Fitting a nanobody to a PurE domain-containing protein

A surface that mixes leucines and prolines with charged side chains and exposed backbone poses an awkward problem: a binder has to cover the greasy parts without leaving polar groups buried and unpaired. This site, formed by helices and loops of a PurE domain-containing protein from Cyanobacteriota, was such a surface.

The target sequence: MSEARLDFQRRQRLGMVEAIWGQHKTADQIIAILRRFQDADELALVTRVQPSKAAEVIAEVDGALHHPESACLSFGALPAPLPIGAGVAIVSGGSSDRVVVAEASLALRCHGIPVDEVMDVGVAGLHRLMDALPRLRSARVLIACAGMEGALPTVLAGLVPQPVIAVPVSVGYGVSEGGRAALDGMLASCAPGLMVVNIDNGYGAAMAALRILRGDLEKLLDP

The starting nanobody: QVQLVESGGGVVQPGRSLRLSCAASGFTNRGLVQGWYRQAPGKQRELVAKILNGFGIIRYADSVKGRFTISRDNSKNTMYLQMNSLKPEDTAVYYCARRTRLDDSNEYWGQGTQVTVSS

Co-folded model of the target and the binder:
């Protein structure tokens, strides 16, 4: 099964749950993959799964859970949150970003990382963003999801000292459709140190945040 | 009521192996750091091995690196220390410990188990 080569050693090597890209897989292919995770007693995450496909999978695989907000499936028990306070805050200006926010949130929770989802604080309502700053400053890493012109990550990076990871969101209209305007805006940002992941890549942003948290928390192992 | 209980200690000859267990009960979460420490008579307690939960990163003391292995069975809420190629210098009371918060106010210890390595 050449296309379904699974990297179960990723968890041991990198400390990461592999994301199985479910968009172009059939329900039967996803079922076969999850049964291999079941046999290995490993946690699995499947991204970009349509609701009807998700329903077929959960009917066939005991322990598979559908997460409709994120369009994901999970298999296996999610770990209890680590006692580190608000590990990651995920910031978004609008409801059109919800799928990307939820994907990032679920990916972090698969690793036991506490997540604070801070919605509806976009730049068009700057007063709401300003009111949220104390809450955002309590998190160790920020993920900022934005469509349209992609201004939110730049504004946020100018207001807070934490690492900020920007995610362009493809939901939009006109020149903003497909997320390219948001991506270009984020890459052109005047805020030094802003990090940008691919369009709609909530999982990738979560893994970037995980790498930062690992470096920060690893100091607890010092003598 | 939280509790850490070590077991598996004993008297062994140099070059032999032991496996220590640390059973945890009463905890509301698995904690942030779990580890093993040891204290020889007349000496200060020293780190043997510890693991950062969530990330699986392990630190070993130089004196035991390559000989000792820390591991966990989360389904049994139990931590292990596999001690191979034991030396007389490894003779000590071994303690398991758990840190449950980022601040240092919540560190829990077991009662200890004696390991004696002698001919």
């Amino acid at each position: 099964m050449s296309e379904a080569r699974l990297d179960f050693q990723r968890r041991q090597r990198l400390g990461m749950v592999e994301a199985i890209w479910g968009q172009h897989k059939t329900a039967d292919q996803i079922i076969a993959i999850l049964r291999r995770f079941q046999d290995a007693d490993e946690l699995a995450l499947v991204t970009r799964v349509q609701p009807s496909k998700a329903a077929e999978v959960i009917a066939e695989v005991d322990g598979a859970l559908h997460h409709p907000e994120s369009a994901c499936l999970s298999f296996g028990a999610l770990p209890a949150p680590l006692p580190i306070g608000a590990g990651v805050a995920i910031v978004s200006g609008g409801s059109s970003d919800r799928v990307v926010v939820a994907e990032a949130s679920l990916a972090l929770r698969c690793h036991g990382i506490p997540v604070d989802e801070v919605m509806d604080v976009g730049v068009a309502g700057l007063h709401r963003l300003m009111d949220a700053l104390p809450r955002l400053r309590s998190a160790r890493v920020l993920i900022a999801c934005a469509g349209m012109e992609g201004a939110l990550p730049t504004v946020l990076a100018g207001l807070v000292p934490q690492p900020v990871i920007a995610v362009p969101v493809s939901v939009g209209y006109g020149v903003s459709e497909g997320g390219r305007a948001a991506l270009d805006g984020m890459l052109a940002s005047c805020a030094p140190g802003l990090m940008v992941v691919n369009i709609d890549n909530g999982y990738g942003a979560a893994m970037a945040a995980l790498r930062i948290l690992r470096g920060d928390l690893e100091k607890l192992l010092d003598p | 009521q939280v509790q850490l209980v070590e077991s598996g200690g004993g008297v062994v000859q140099p070059g032999r192996s032991l496996r220590l267990s640390c059973a945890a009960s009463g905890f509301t979460n698995r904690g942030l750091v779990q580890g093993w420490y040891r204290q020889a008579p007349g000496k200060q307690r020293e780190l043997v091995a510890k693991i950062l939960n969530g990330f699986g990163i392990i630190r070993y003391a130089d004196s035991v690196k390559g000989r000792f292995t820390i591991s966990r069975d989360n389904s049994k809420n139990t931590m292990y220390l596999q001690m191979n190629s034991l030396k007389p210098e490894d003779t000590a009371v071994y303690y398991c410990a758990r840190r449950t918060r980022l601040d240092d106010s919540n560190e829990y210890w077991g009662q200890g188990t004696q390991v004696t390595v002698s001919s």

None of these nanobodies was made or tested, so all structures and binding effects were predictions. Each mutant was compared with the parent, meaning the best design up to that point. Residues were numbered sequentially along each chain, not by an antibody scheme.

1. If I had to sum up G31I in a word, the prediction would be neutral. This CDR1 glycine had grazed target L82 and P83, and isoleucine found no lasting partner. The pose shifted, with binder V33 trading target L220 for L221. The parent stayed.

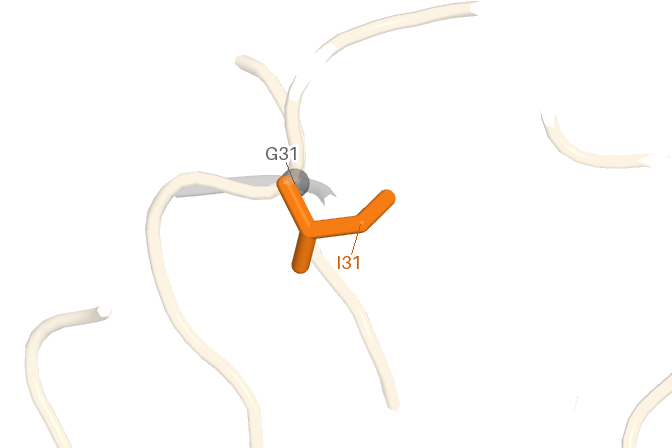
G31I, with the old binder laid onto the new pose and no target residue near enough to draw; close-ups show old side chains in gray, new ones in orange and target residues in blue. Here and below, any dashes link polar atoms that lie close in one sampled model; only those that persist from model to model count as bonds in the text.

2. Consider R30K+G31A+F55Y, which improved predicted binding and became the parent. Arginine had only skimmed the target, whereas lysine hydrogen-bonded to the backbone of target D41. In a shifted pose, the CDR2 tyrosine lay against target L82, H111 and L217 and bonded to the H111 backbone, while alanine held no steady contact. The new bonds may have helped, but no substitution was isolated.

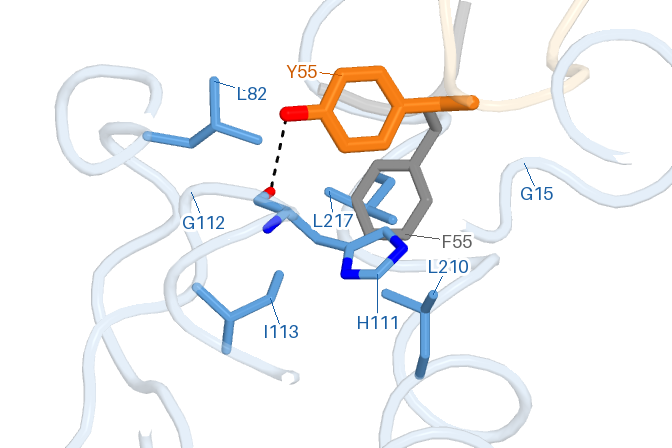
F55Y among target L82, H111, L210 and L217.

3. K50V+G56K+R59D was a large predicted loss, and no reliable pose emerged. In the parent, binder K50 had bonded to the backbone of target L221, and binder R59 had formed a salt bridge with target D222. Valine's side chain cannot donate a hydrogen bond and aspartate would repel D222, while lysine at 56 may have brought positive charge too near target R214.

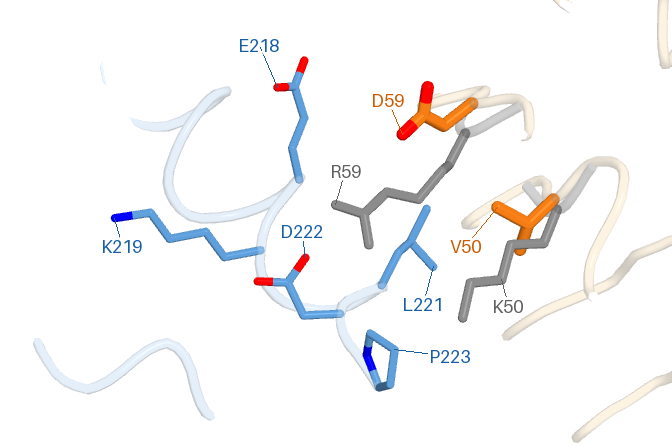
R59D and K50V laid onto the parent's pose, near target E218, L221 and D222.

4. In a word, A31I+Y55F+E107Y was predicted to be better, and it became the parent. Isoleucine now rested on target P79 and L82. Phenylalanine gave up the bond to target H111 but added packing against target L210. In CDR3, tyrosine reached the backbone of target P223, where glutamate had made no steady contact. Since isoleucine at 31 had been neutral earlier, any benefit from it probably depended on the surrounding sequence.

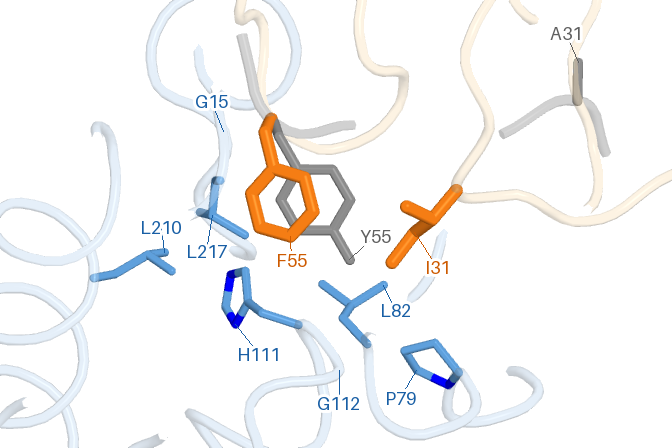
Y55F and A31I beside target P79, L82, H111, L210 and L217.

5. Consider K30R+L52R+D103E, which greatly worsened modelled binding and left the pose uncertain. Binder L52 had nestled against target L217 and L220, a poor environment for a charged arginine. That was one plausible cause, though the mutant also altered the lysine paired with target D41 and an aspartate that brushed target P83.

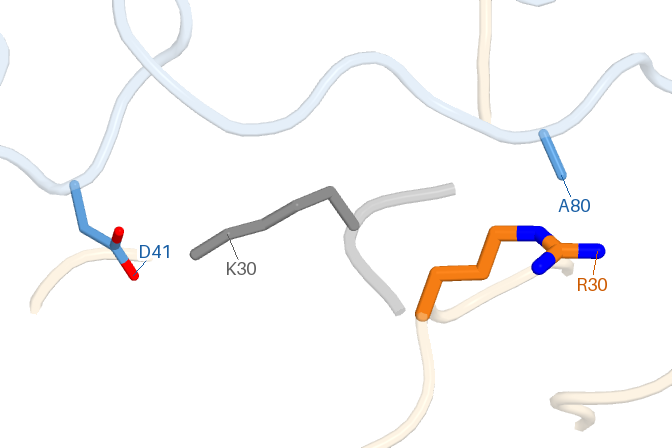
K30R laid onto the parent's pose, near target D41 and A80.

6. I51V+G56V+R59E was a heavy loss for predicted binding, with no dependable pose. Glutamate replaced the arginine paired with target D222, probably turning attraction into repulsion. Branched valine may also have fitted poorly where glycine had passed close to target Q12, G15 and R214. Binder I51 had made only glancing contact with target L221.

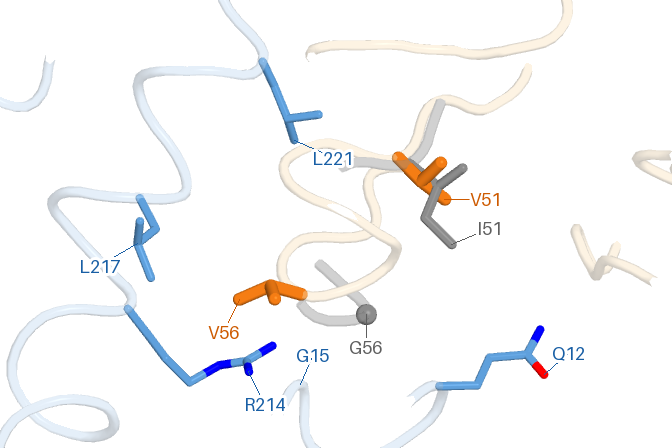
G56V and I51V laid onto the parent's pose, near target Q12, G15, R214 and L221.

7. My summary of the prediction for K30S+K50Y+D104P would be far worse. Binder K50 had bonded to the backbone of target L221 and P223, whereas tyrosine scarcely reached the surface. The pose shifted, and serine bonded to the backbone of target P81 in place of lysine's salt bridge with target D41. Position 104 had no steady contact before or after, so the missing lysines seemed the likelier cause.

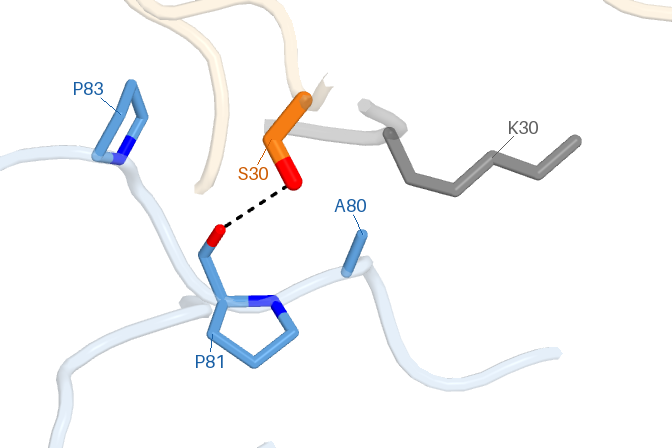
K30S near target A80, P81 and P83, with the old binder laid onto the new pose.

8. Take I31E+G56D+R59K, which weakened predicted binding. Aspartate gained a salt bridge with target R214, and lysine preserved the one with target D222. However, glutamate lost isoleucine's packing against target P79 and L82, binder K30 lost its salt bridge, and binder F55 lost its backbone bond to R214. The new charge pair apparently could not compensate.

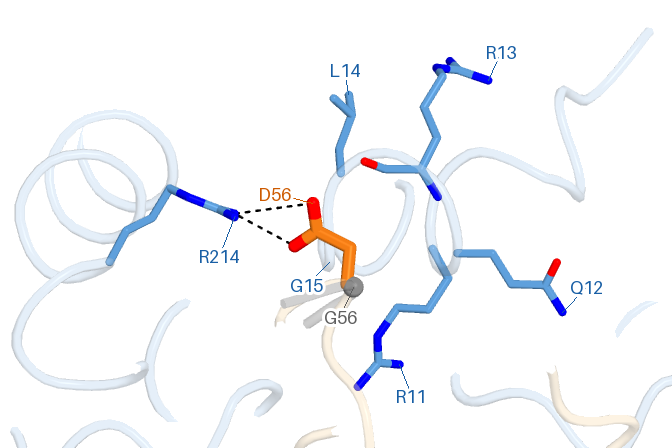
G56D beside target R13, L14 and R214.

9. F55W was a large loss for computed binding. Tryptophan kept phenylalanine's partners and added target G15, but CDR1 lost its salt bridge to target D41 and its packing against target P79 and L82. The larger ring seemed to fit only at the expense of the neighbouring loop.

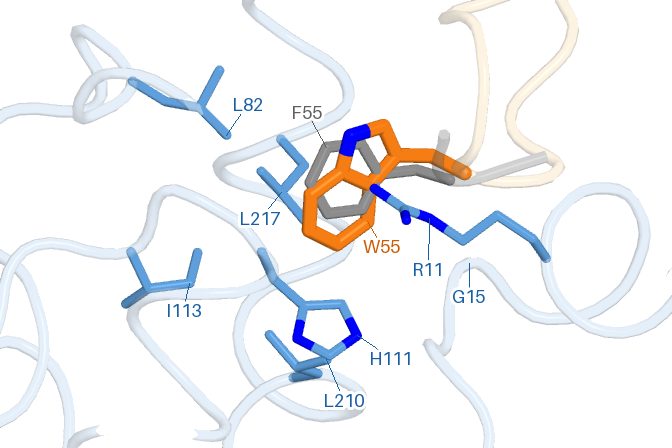
F55W among target G15, L82, H111, L210 and L217.

10. If G56A needed a one-word forecast, it would be worse. Alanine touched target R11, but the pose moved and CDR1 again lost its hold on target D41, P79 and L82. Even a methyl group mattered here, perhaps because space was tight or the loop needed glycine's backbone freedom.

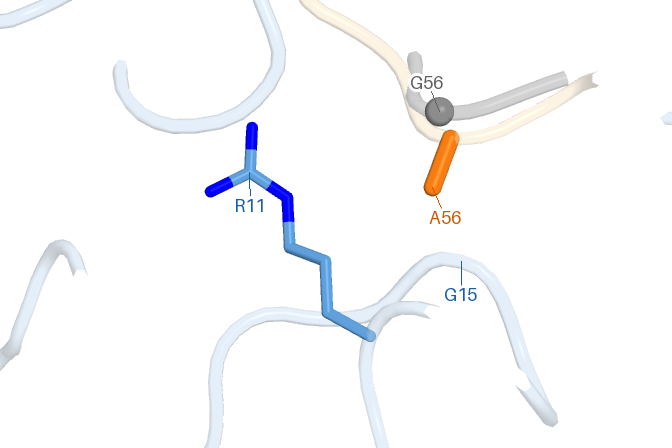
G56A near target R11 and G15, with the old binder laid onto the new pose.

11. Consider V33A, which sharply worsened predicted binding and gave no trustworthy pose. Valine had sat against target L221, as had binder K50 and R59. Trimming it probably left a gap in the cluster around that leucine.

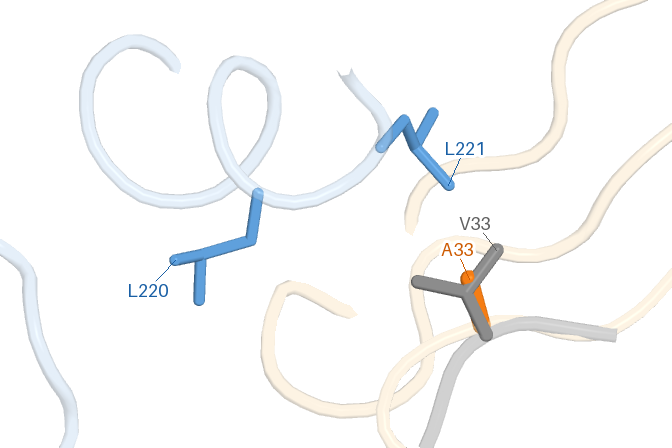
V33A laid onto the parent's pose, near target L220 and L221.

12. L32N was a gain for predicted binding and became the parent. Neither leucine nor asparagine held a steady contact with the target, so the contacts did not explain the improvement.

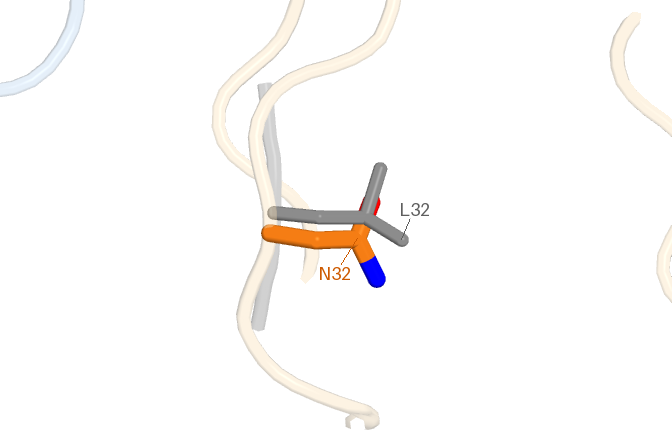
L32N, with no target residue near enough to draw.

13. Summed up in a word, K30H+F55Y+G56R was modelled as worse. Arginine reached target Q12, R13 and L14, and tyrosine exchanged packing against target L210 for a bond to the backbone of target H111. Histidine lost the salt bridge to target D41, while binder L52 and I57 slipped off target L217 and R214, respectively. These losses apparently outweighed the additions.

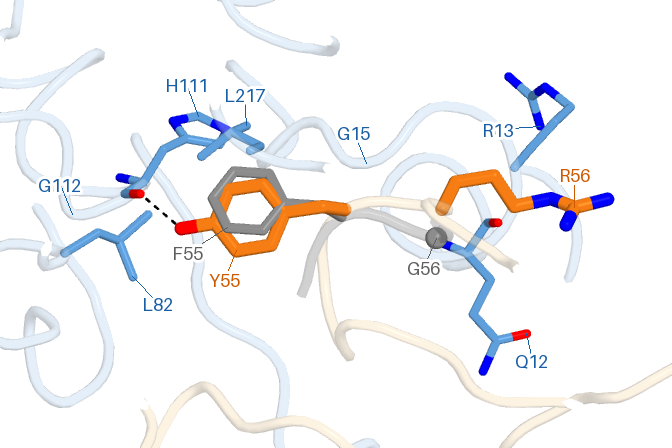
F55Y and G56R beside target Q12, R13, L82, H111 and L217.

14. Take K30S+G54N+F55Y, which lowered expected binding. Asparagine kept glycine's backbone bond to target R11 and added a hydrogen bond to target Q12, but serine lost hold of target D41 and tyrosine again missed target L210. Like the previous mutant, this one changed positions 30 and 55 together, so their effects could not be separated.

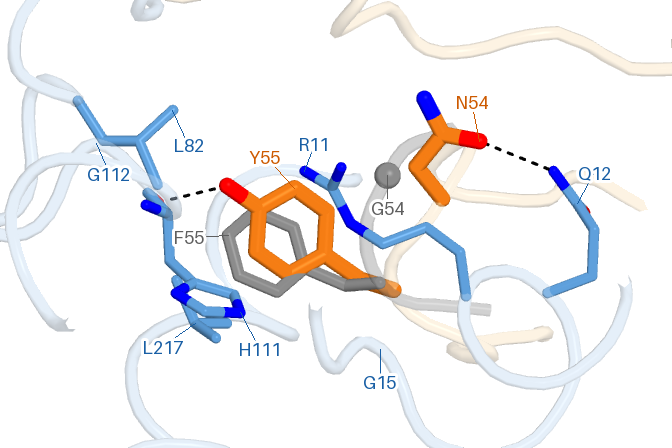
F55Y and G54N beside target R11, Q12, L82 and H111.

15. K50Y+G54D+L102T was a severe predicted loss, without a credible pose. It removed the lysine bonded to target L221 and P223, added an acid near target R11, and replaced a leucine that had rested on target P83. Every mutant lacking binder K50 fared badly, which suggested that the lysine mattered, though it was never changed alone.

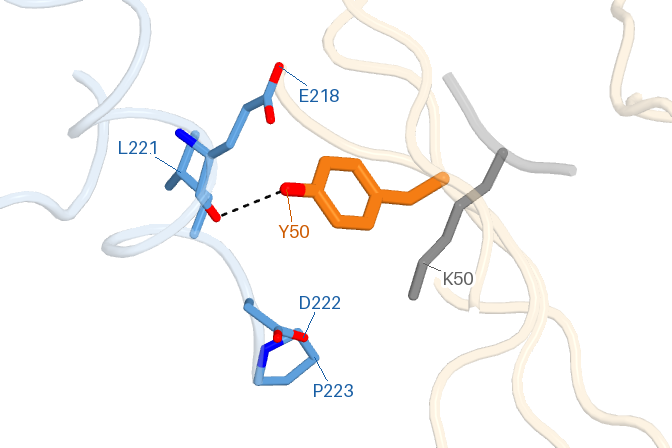
K50Y near target E218, L221, D222 and P223.

16. For G54Q, my word for the prediction would be neutral, and the parent stayed. Glutamine retained the backbone bond to target R11 and added packing and another hydrogen bond to that residue. The cost of ordering and desolvating a flexible side chain may have cancelled the benefit.

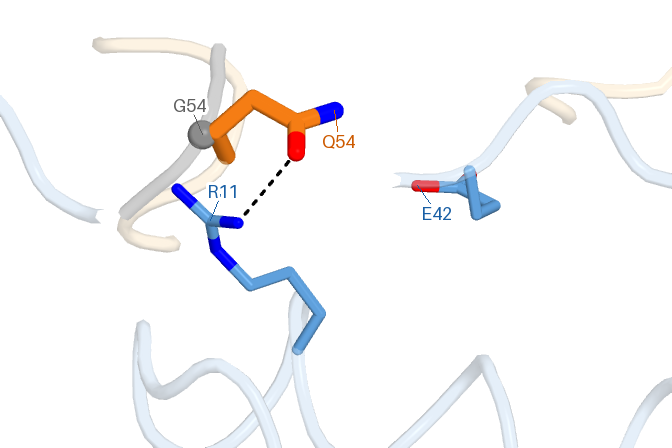
G54Q beside target R11 and E42.

The best design in the series was mutant 12, which differed from the start by R30K+G31I+L32N+E107Y. It was predicted to bind far better than the starting nanobody, and its interface was modelled with confidence.

Its sequence: QVQLVESGGGVVQPGRSLRLSCAASGFTNKINVQGWYRQAPGKQRELVAKILNGFGIIRYADSVKGRFTISRDNSKNTMYLQMNSLKPEDTAVYYCARRTRLDDSNYYWGQGTQVTVSS

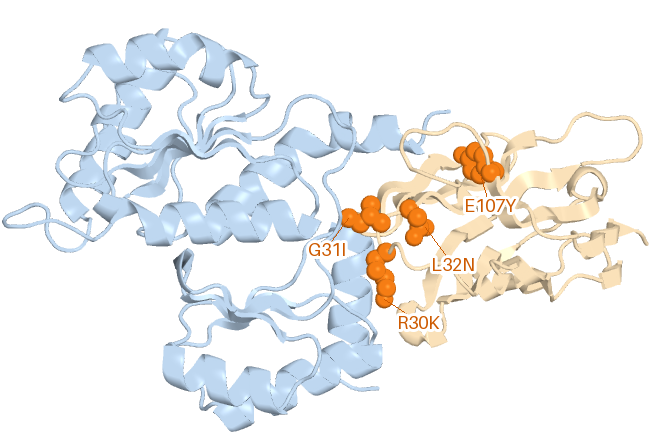
The final complex, with the target in pale blue, the binder in pale orange and side chains that differ from the start as orange spheres.

The predictions favored a hydrophobic centre, with binder V33 against target L221, binder L52 against target L217, L220 and L221, and binder F55 among target L82, H111, L210 and L217. Around it they favored positive side chains: lysine at 30 for target D41, lysine at 50 for the backbone of target L221 and P223, and arginine at 59 for target D222. Binder I31 and Y107 extended the interface, although they arrived together, and asparagine was preferred to leucine at 32.

The clearest things to avoid in the binder were shrinking V33, enlarging F55 to tryptophan and giving G56 a side chain. Combined substitutions also argued, less directly, against replacing K50 or placing arginine at 52 or an acid at 59. Overall, the predictions favored keeping the existing CDR1 and CDR2 contacts intact over adding new ones at positions 54 to 56.